Target, a bacterial CENP-V/GFA domain-containing protein: MLPHQPRHLLRWLSFNVRRMASAIEGGCLCGGVRYRLHVRPKQGSDCHCEDCRRASAAPYVTWCSVPSKAIEVLSGELRRVSYADRLRSFASCCGTPLFIQDEVSSEWIDVTVASLDDPKTFPPEVAIWTEDKLPWVKLDPSRRAFRRSRDENA

Starting design, an 85-residue minibinder: MIEVLEVNPFYNKIEGEVIIYVKFKDEDGNILEGLMGVDESQLKEENVIIEFQPYDPDSIIPVGKPVKIKLSEKDSKEAYELIKQ

Predicted starting complex, target first:
Amino acid sequence: MLPHQPRHLLRWLSFNVRRMASAIEGGCLCGGVRYRLHVRPKQGSDCHCEDCRRASAAPYVTWCSVPSKAIEVLSGELRRVSYADRLRSFASCCGTPLFIQDEVSSEWIDVTVASLDDPKTFPPEVAIWTEDKLPWVKLDPSRRAFRRSRDENA
Amino acid sequence: MIEVLEVNPFYNKIEGEVIIYVKFKDEDGNILEGLMGVDESQLKEENVIIEFQPYDPDSIIPVGKPVKIKLSEKDSKEAYELIKQ
């Protein structure tokens, strides 16, 4: 008969393995912030607006969306910045931009697709704020493009 | 009768609250999900009942009427301990 094993260790290992295997995850550059999406995100947009460009130091940002209740930060700390009625969350350890949400009405949160572990499963549906697009960036002609926000008459 | 498939309590730093994630199969066999924010007044170490609005996991569109589930003693205690952190 094997020696007695602590029951709490076996339960803990089972719980952690199940959580890691069952969810969509992502994180920052250095690995200090890890997050989990408890639901499949809704595909979103490539946003070319100046604020997104500056916040990520990139020509545009690919976003996807989940209910704000669906995000679990598994480890690490966020630096949250309020600007222009938006609340942006960055990894405090390395600065990776992770989330954006409306500061006042935040039932939804957008997640940087590039910070997901498997970003290629969440391509953008549209391009938005193309009036701010940098001149060397080429749009995908198979996707709708809107000069500003996503509305029915862009 | 619904069939509970998964229950995951966790602390949501963005919302500042404990969330109970639920995946379940409804009486018609559809797989649905729920996310319910809870506070200390709703939690105790055992026999917690939550009510939530289910949604379709593929579209994230609300489906049907609110559903009640009783958390196991294990899940109730886990959620209770998350609030106490």
């Amino acid at each position: 008969m094997l020696p007695h094993q602590p029951r709490h260790l076996l339960r803990w290992l089972s719980f952690n393995v199940r959580r890691m295997a069952s969810a969509i995850e992502g994180g920052c550059l250095c690995g200090g912030v890890r997050y989990r999406l408890h639901v499949r995100p809704k595909q979103g947009s490539d946003c070319h607006c100046e604020d997104c460009r500056r916040a990520s130091a990139a020509p545009y940002v690919t976003w996807c969306s989940v209910p704000s209740k669906a995000i679990e930060v598994l480890s690490g700390e966020l630096r949250r910045v309020s600007y222009a009625d938006r609340l942006r969350s960055f990894a405090s350890c390395c600065g990776t931009p992770l989330f954006i949400q409306d500061e006042v009405s935040s039932e939804w949160i957008d997640v940087t697709v590039a910070s997901l572990d498997d970003p290629k499963t969440f391509p953008p549906e549209v391009a938005i704020w193309t009036e701010d697009k940098l001149p060397w960036v080429k749009l995908d002609p198979s996707r709708r493009a809107f000069r500003r926000s996503r509305d029915e008459n862009a | 009768m619904i069939e509970v498939l998964e229950v995951n309590p966790f602390y949501n730093k963005i919302e500042g609250e404990v969330i109970i994630y639920v995946k379940f199969k409804d009486e018609d066999g559809n797989i649905l999900e729920g996310l319910m924010g809870v506070d200390e007044s709703q939690l105790k170490e055992e026999n917690v009942i939550i009510e939530f609005q289910p949604y379709d996991p593929d579209s994230i569109i609300p489906v049907g009427k609110p559903v009640k589930i009783k958390l196991s003693e294990k899940d109730s205690k886990e959620a209770y301990e998350l609030i106490k952190q």

The site centred on a short target helix (Ser68 to Ala70) and the following strand (Ile71 to Val73), against which the binder set its first strand and the loop after it. That loop also reached target Phe99 and Ile109, while other binder residues covered target His38, Val39, Lys42, Pro67 and Trp108. All structures and binding effects were predicted by computation, not measured. Each trial made substitutions in the best binder so far, the incumbent, and was compared with it.

Trial 1 made Ile19Ala in the binder's second strand, where isoleucine lay against target Lys69. Predicted binding was reduced. No reliable pose emerged, possibly because alanine was too short to support the lysine's aliphatic stem.

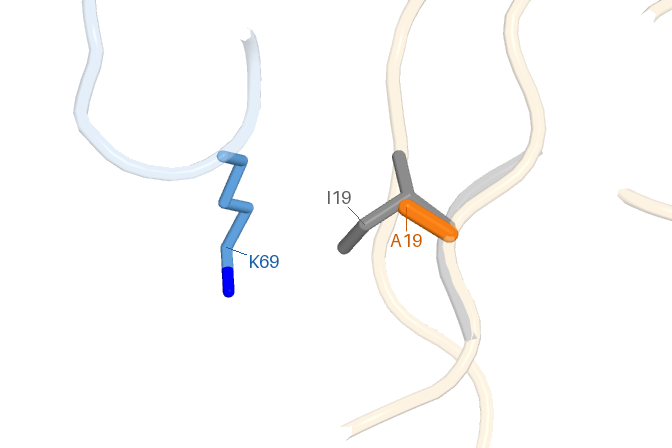
Ile19Ala beside target Lys69, with the old side chain gray, the new one orange and target residues blue. Here and below, any dashes link polar atoms that lie close in one sampled model; some don't hold up in repeat predictions, and the text doesn't count them.

Trial 2, Asn12Tyr, replaced a first-strand residue hydrogen-bonded to the backbone of target Ser68, Lys69 and Ile71. The variant was a far poorer predicted binder and could not be placed confidently. A bulky ring probably could not reproduce the compact amide's hydrogen bonds.

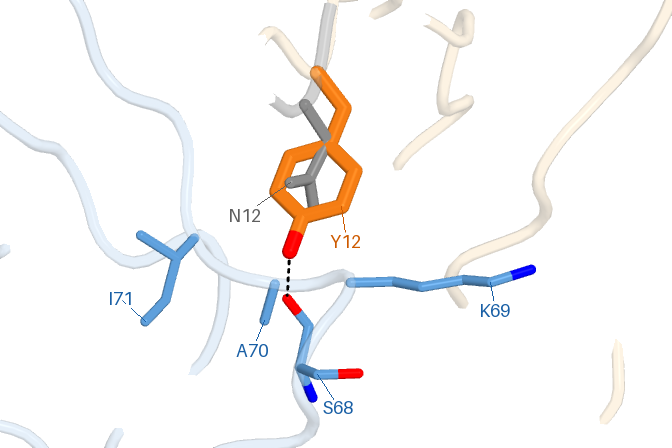
Asn12Tyr with target Ser68 to Ile71.

In trial 3, Ile14Ala shortened a loop residue nestled against target Ile71, Phe99 and Ile109. This was predicted to be severely damaging. The pose became uncertain, suggesting that this hydrophobic patch needed filling.

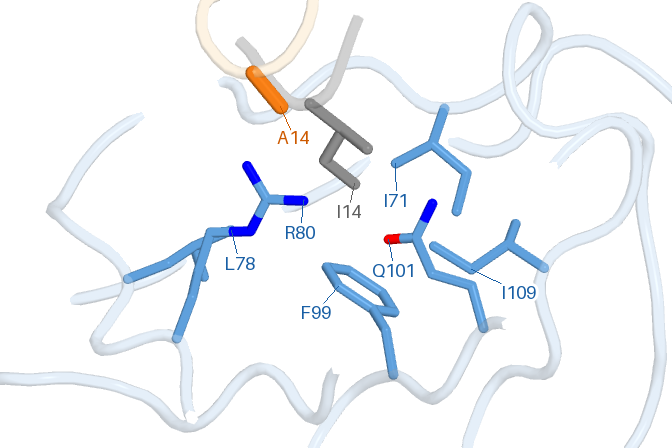
Ile14Ala, overlaid on the earlier pose, near target Ile71, Phe99 and Ile109.

Trial 4 tested Glu15Leu in the same loop, where glutamate touched target Ser68 and Lys69 and hydrogen-bonded to the serine. Predicted binding was improved, and the variant became the incumbent. Leucine kept both packing contacts without the hydrogen bond, perhaps covering the lysine's stem at a lower cost in shedding water.

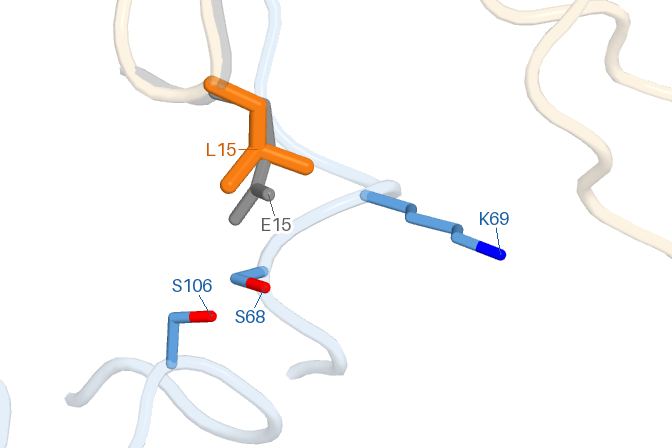
Glu15Leu with target Ser68, Lys69 and Ser106.

Trial 5 combined Asp75Leu and Glu78Ile in the binder's helix, where neither residue made lasting target contact. The pair came out behind in the prediction. Neither replacement engaged the target, so the contacts offered no explanation.

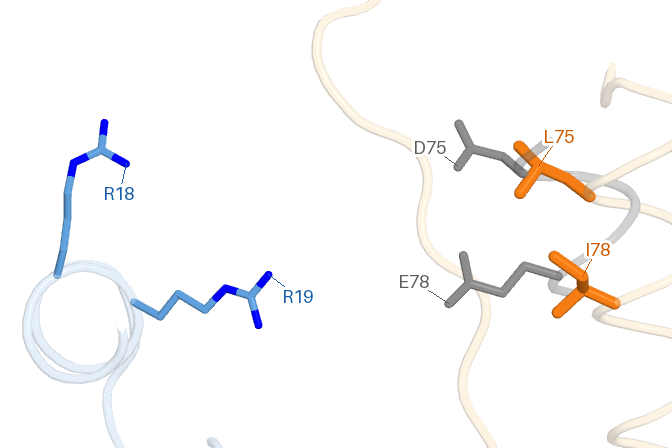
Asp75Leu and Glu78Ile with target Arg18 and Arg19.

Trial 6 introduced Met36Gln at a third-strand position without a steady target partner. It was predicted to boost binding and was carried forward. Glutamine only grazed target Lys69; a neutral polar group may have suited this edge of the interface.

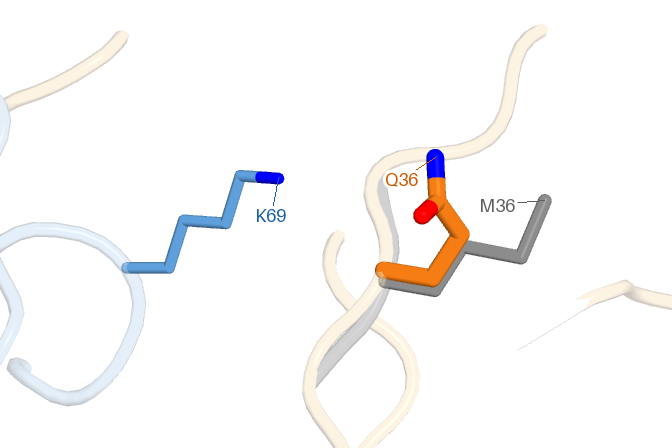
Met36Gln near target Lys69.

Trial 7 paired Phe10Leu with Leu15Met. In the incumbent, first-strand Phe10 rested on target His38, Ala70 and Glu72, and Leu15 on target Ser68 and Lys69. Predicted binding was greatly reduced, and no dependable pose remained. Loss of the aromatic face was a plausible cause, but the two effects were not separated.

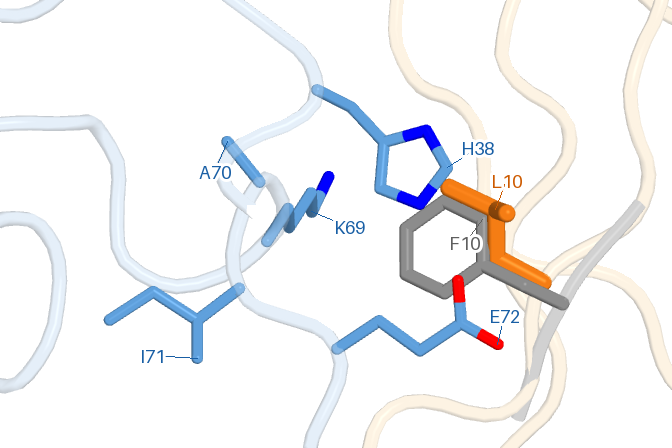
Phe10Leu, overlaid on the earlier pose, near target His38, Ala70 and Glu72.

Trial 8 joined Leu15Thr, at the contact with target Ser68 and Lys69, to Tyr21Gln, whose second-strand ring lay against target His38. The variant came out far behind in the prediction. Thr15 touched only Ser68, while Gln21 kept the His38 contact and added a hydrogen bond. Binder Ile14 gained packing with target Ile71 and Ile109, and binder Pro57 a backbone hydrogen bond with target Arg40. Lost nonpolar surface at either substituted position may have outweighed these gains.

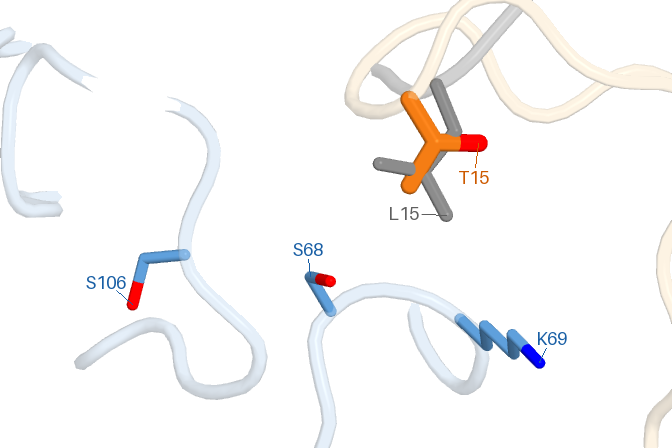
Leu15Thr with target Ser68, Lys69 and Ser106.

Trial 9 made Ile14Asp where the incumbent's isoleucine met target Arg80 and Phe99. This was predicted to diminish binding sharply. The binder had no trustworthy placement, probably because a carboxylate was costly to bury in a hydrophobic patch, even near an arginine.

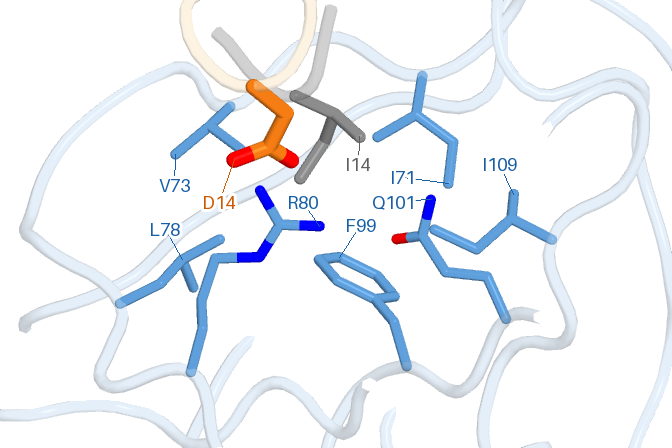
Ile14Asp, overlaid on the earlier pose, near target Ile71, Arg80, Phe99 and Ile109.

In trial 10, Glu33Lys reversed the charge of a third-strand residue that brushed target His38 and Val39. The result was a poorer predicted binder. Lysine hydrogen-bonded to the His38 backbone, and binder Ile14 and Leu35 gained packing, so the contacts did not explain the loss. Positive charge may have been unwelcome near the target loop bearing Arg40.

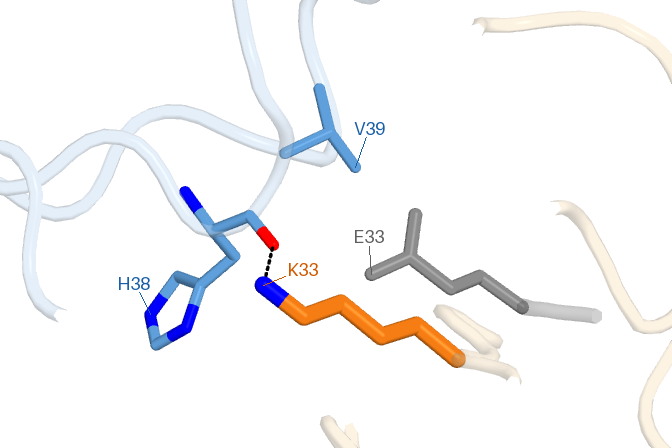
Glu33Lys with target His38 and Val39.

Trial 11, Phe10Asn, removed the ring lying on target His38, Ala70 and Glu72. The substitution was predicted to be highly damaging. No convincing pose was found; a small polar amide presumably could not replace the broad aromatic surface.

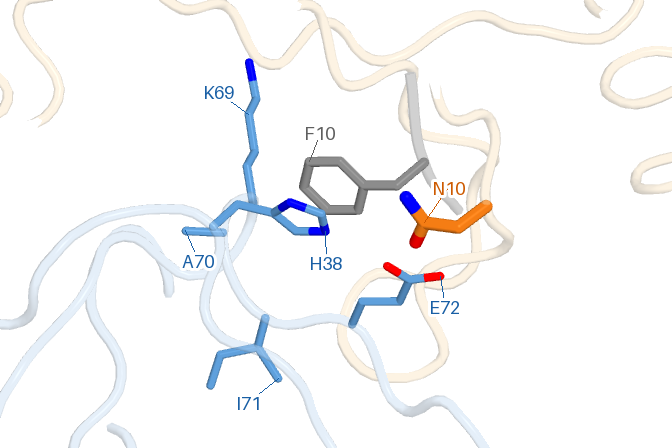
Phe10Asn with target His38, Ala70 and Glu72.

Trial 12 made Glu33Ile and Leu35Tyr in the third strand, where glutamate skimmed target His38 and Val39 and leucine sat against target Lys69 and Ala70. Predicted binding was much reduced. Ile33 pressed on Val39, Tyr35 spread across target Val39, Pro67, Lys69 and Ala70, and binder Ile14 gained contacts. However, binder Asn12 lost its hydrogen bond to Lys69 and binder Tyr55 left Val39, suggesting that the added bulk shifted the binder.

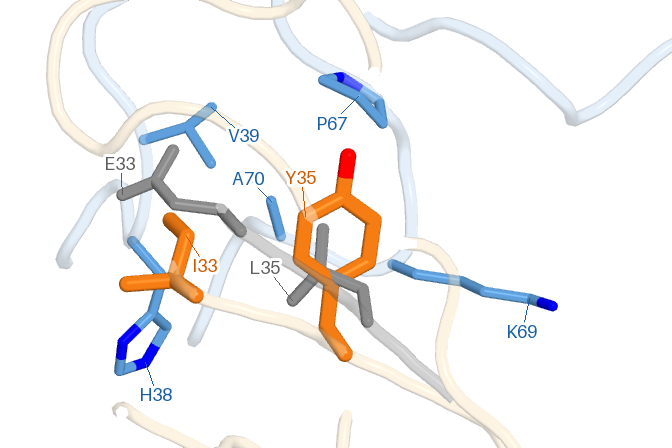
Glu33Ile and Leu35Tyr with target Val39, Pro67, Lys69 and Ala70.

Trial 13 tested Tyr11Asn at a first-strand position only lightly touching target Glu72. It gave a much poorer predicted binder. Asparagine made no stable contact, and binder Lys13 lost its salt bridge with target Glu77, although binder Ile14 gained target Ile71. The ring may have helped position the strand and adjoining loop.

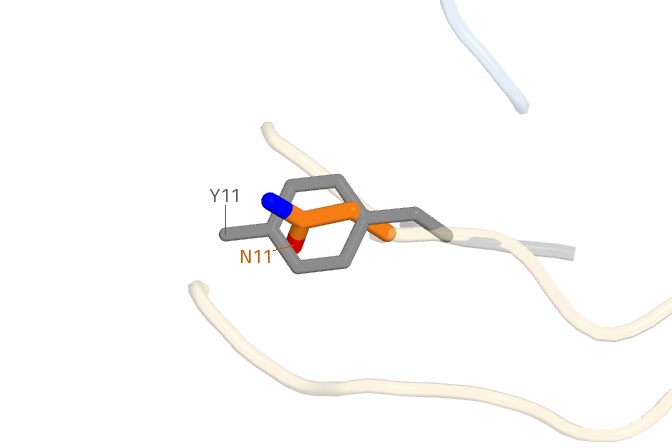
Tyr11Asn, with no target residue close enough to draw.

Trial 14 combined Glu6Asn and Phe10Val in the first strand, where glutamate grazed target Met20 and phenylalanine covered target His38, Ala70 and Glu72. Together they were predicted to diminish binding greatly. Asn6 had no steady partner, Val10 reached only Glu72, and binder Asn12 lost its bond to target Lys69, while binder Ile14 gained contacts. This fitted a need for a ring at position 10, without excluding an effect of Glu6Asn.

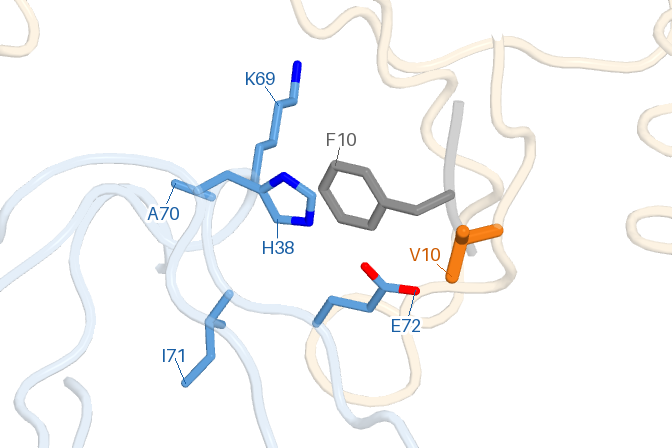
Phe10Val with target His38, Ala70 and Glu72.

In trial 15, Tyr11Phe removed the hydroxyl from the residue brushing target Glu72. The variant came out behind in the prediction. The faint contact persisted, leaving the loss unexplained, though keeping the ring appeared less costly than substituting asparagine.

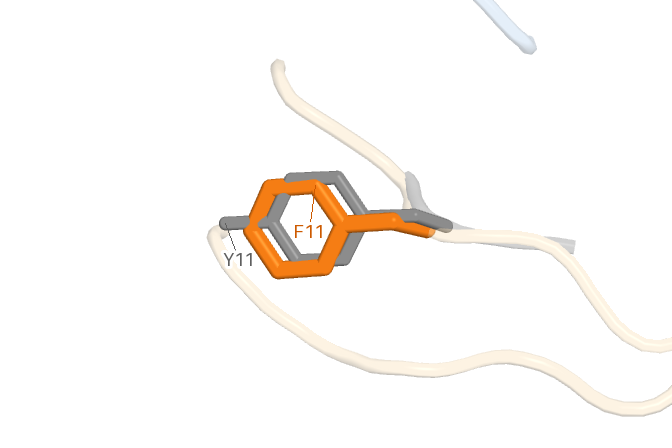
Tyr11Phe, with no target residue within drawing range.

Trial 16, Gln36Glu, put a charge on the side chain that skimmed target Lys69. Predicted binding was reduced. Glutamate formed a salt bridge with that lysine, which perhaps did not repay the cost of partly desolvating both charges.

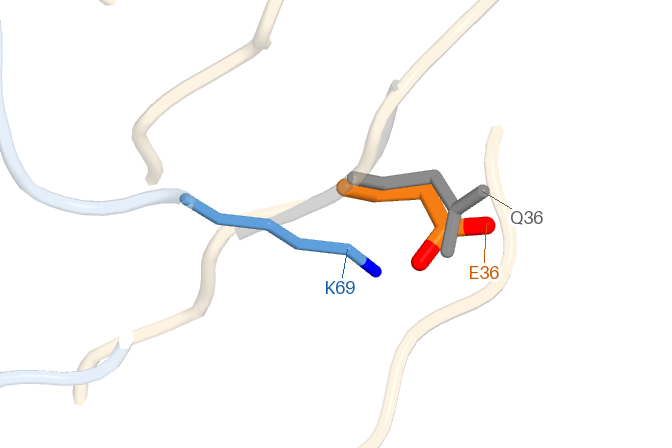
Gln36Glu beside target Lys69.

Trial 17 made two loop substitutions, Tyr55Phe and Ile60Leu. The tyrosine touched target Val39, and the isoleucine target Lys42, Pro67 and Trp108. The pair was predicted to be advantageous and entered the incumbent. All these contacts survived and Leu60 also reached Val39, suggesting a snugger nonpolar fit, although neither substitution could be credited alone.

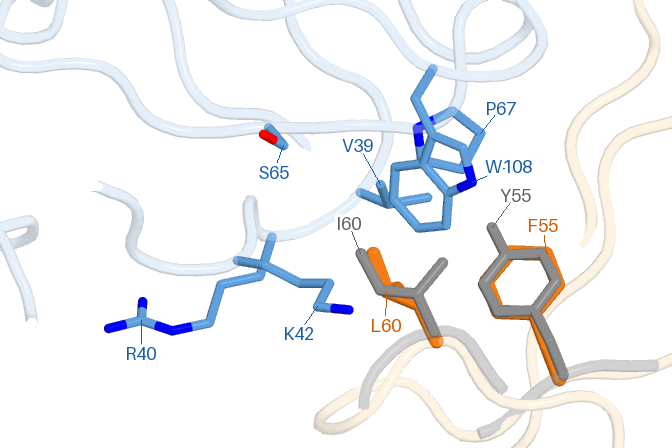
Tyr55Phe and Ile60Leu with target Val39, Lys42, Pro67 and Trp108.

Trial 18, Phe10Trp, enlarged the ring facing target His38, Ala70 and Glu72. This was predicted to diminish binding. Tryptophan kept those partners and added packing and a backbone hydrogen bond with target Ile71. The contacts did not account for the decline; the larger ring may have fitted less comfortably.

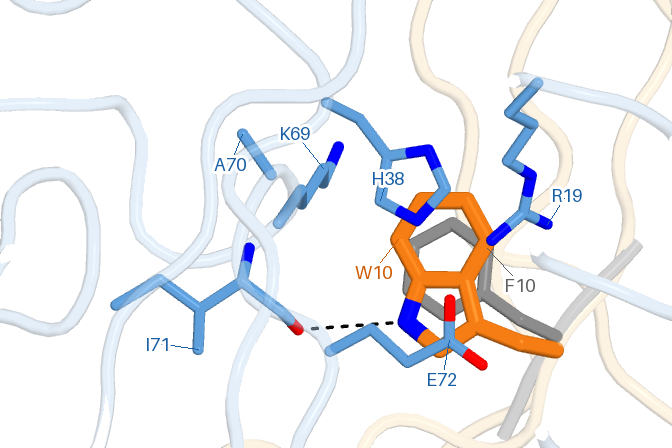
Phe10Trp with target His38, Ala70, Ile71 and Glu72.

Trial 19 made Glu33Leu where glutamate lightly met target His38 and Val39. Predicted binding was essentially unchanged, and the incumbent stayed. Leucine just reached Val39, while binder Ile14 gained target Ile109 and binder Leu35 lost target Pro67. The negative charge at position 33 therefore seemed dispensable.

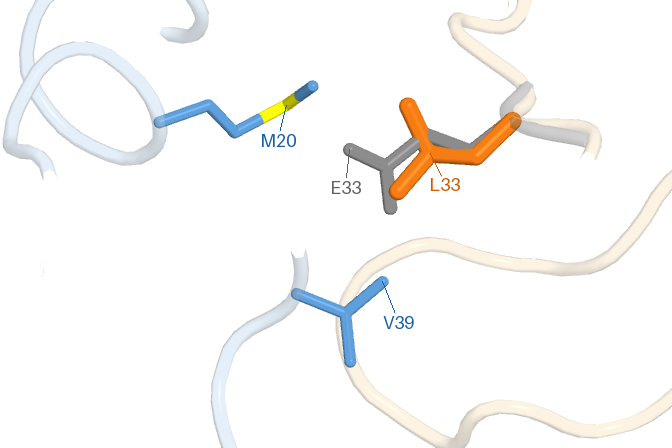
Glu33Leu near target Met20 and Val39, with the old binder overlaid on the new pose.

The best design carried Glu15Leu, Met36Gln, Tyr55Phe and Ile60Leu. It was a far better predicted binder than the starting design, and its interface was modelled with confidence.

Final sequence: MIEVLEVNPFYNKILGEVIIYVKFKDEDGNILEGLQGVDESQLKEENVIIEFQPFDPDSLIPVGKPVKIKLSEKDSKEAYELIKQ

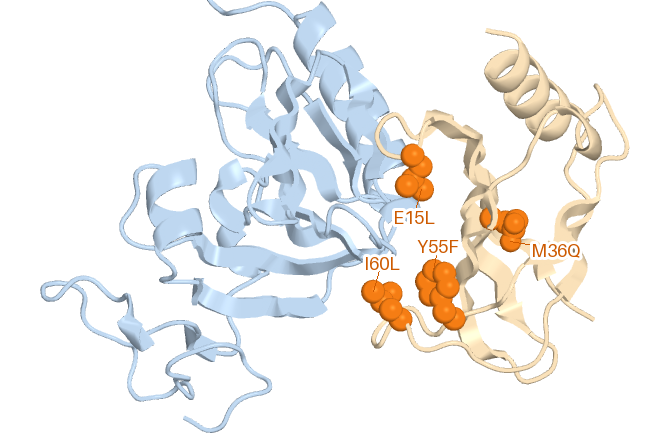
The whole final complex, with the target pale blue, the binder pale orange and side chains differing from the start as orange spheres.

Overall, the predictions favored a binder anchored by Phe10 over target His38, Ala70 and Glu72, by Asn12 bonded to the target backbone at Ser68, Lys69 and Ile71, and by hydrophobic Ile14 against target Phe99. Around target Lys69 they favored aliphatic binder residues at 15, 19 and 35, with neutral glutamine at 36. Binder Phe55 and Leu60 together suited the patch around target Val39, alongside the retained Tyr21 at target His38 and Lys13 at target Glu77, and binder Tyr11 mattered despite little direct contact. The predictions disfavored shrinking or enlarging the anchors, acidic residues at 14, 15 or 36, and lysine at 33. An extra hydrogen bond or salt bridge was not in itself a sign of stronger predicted binding.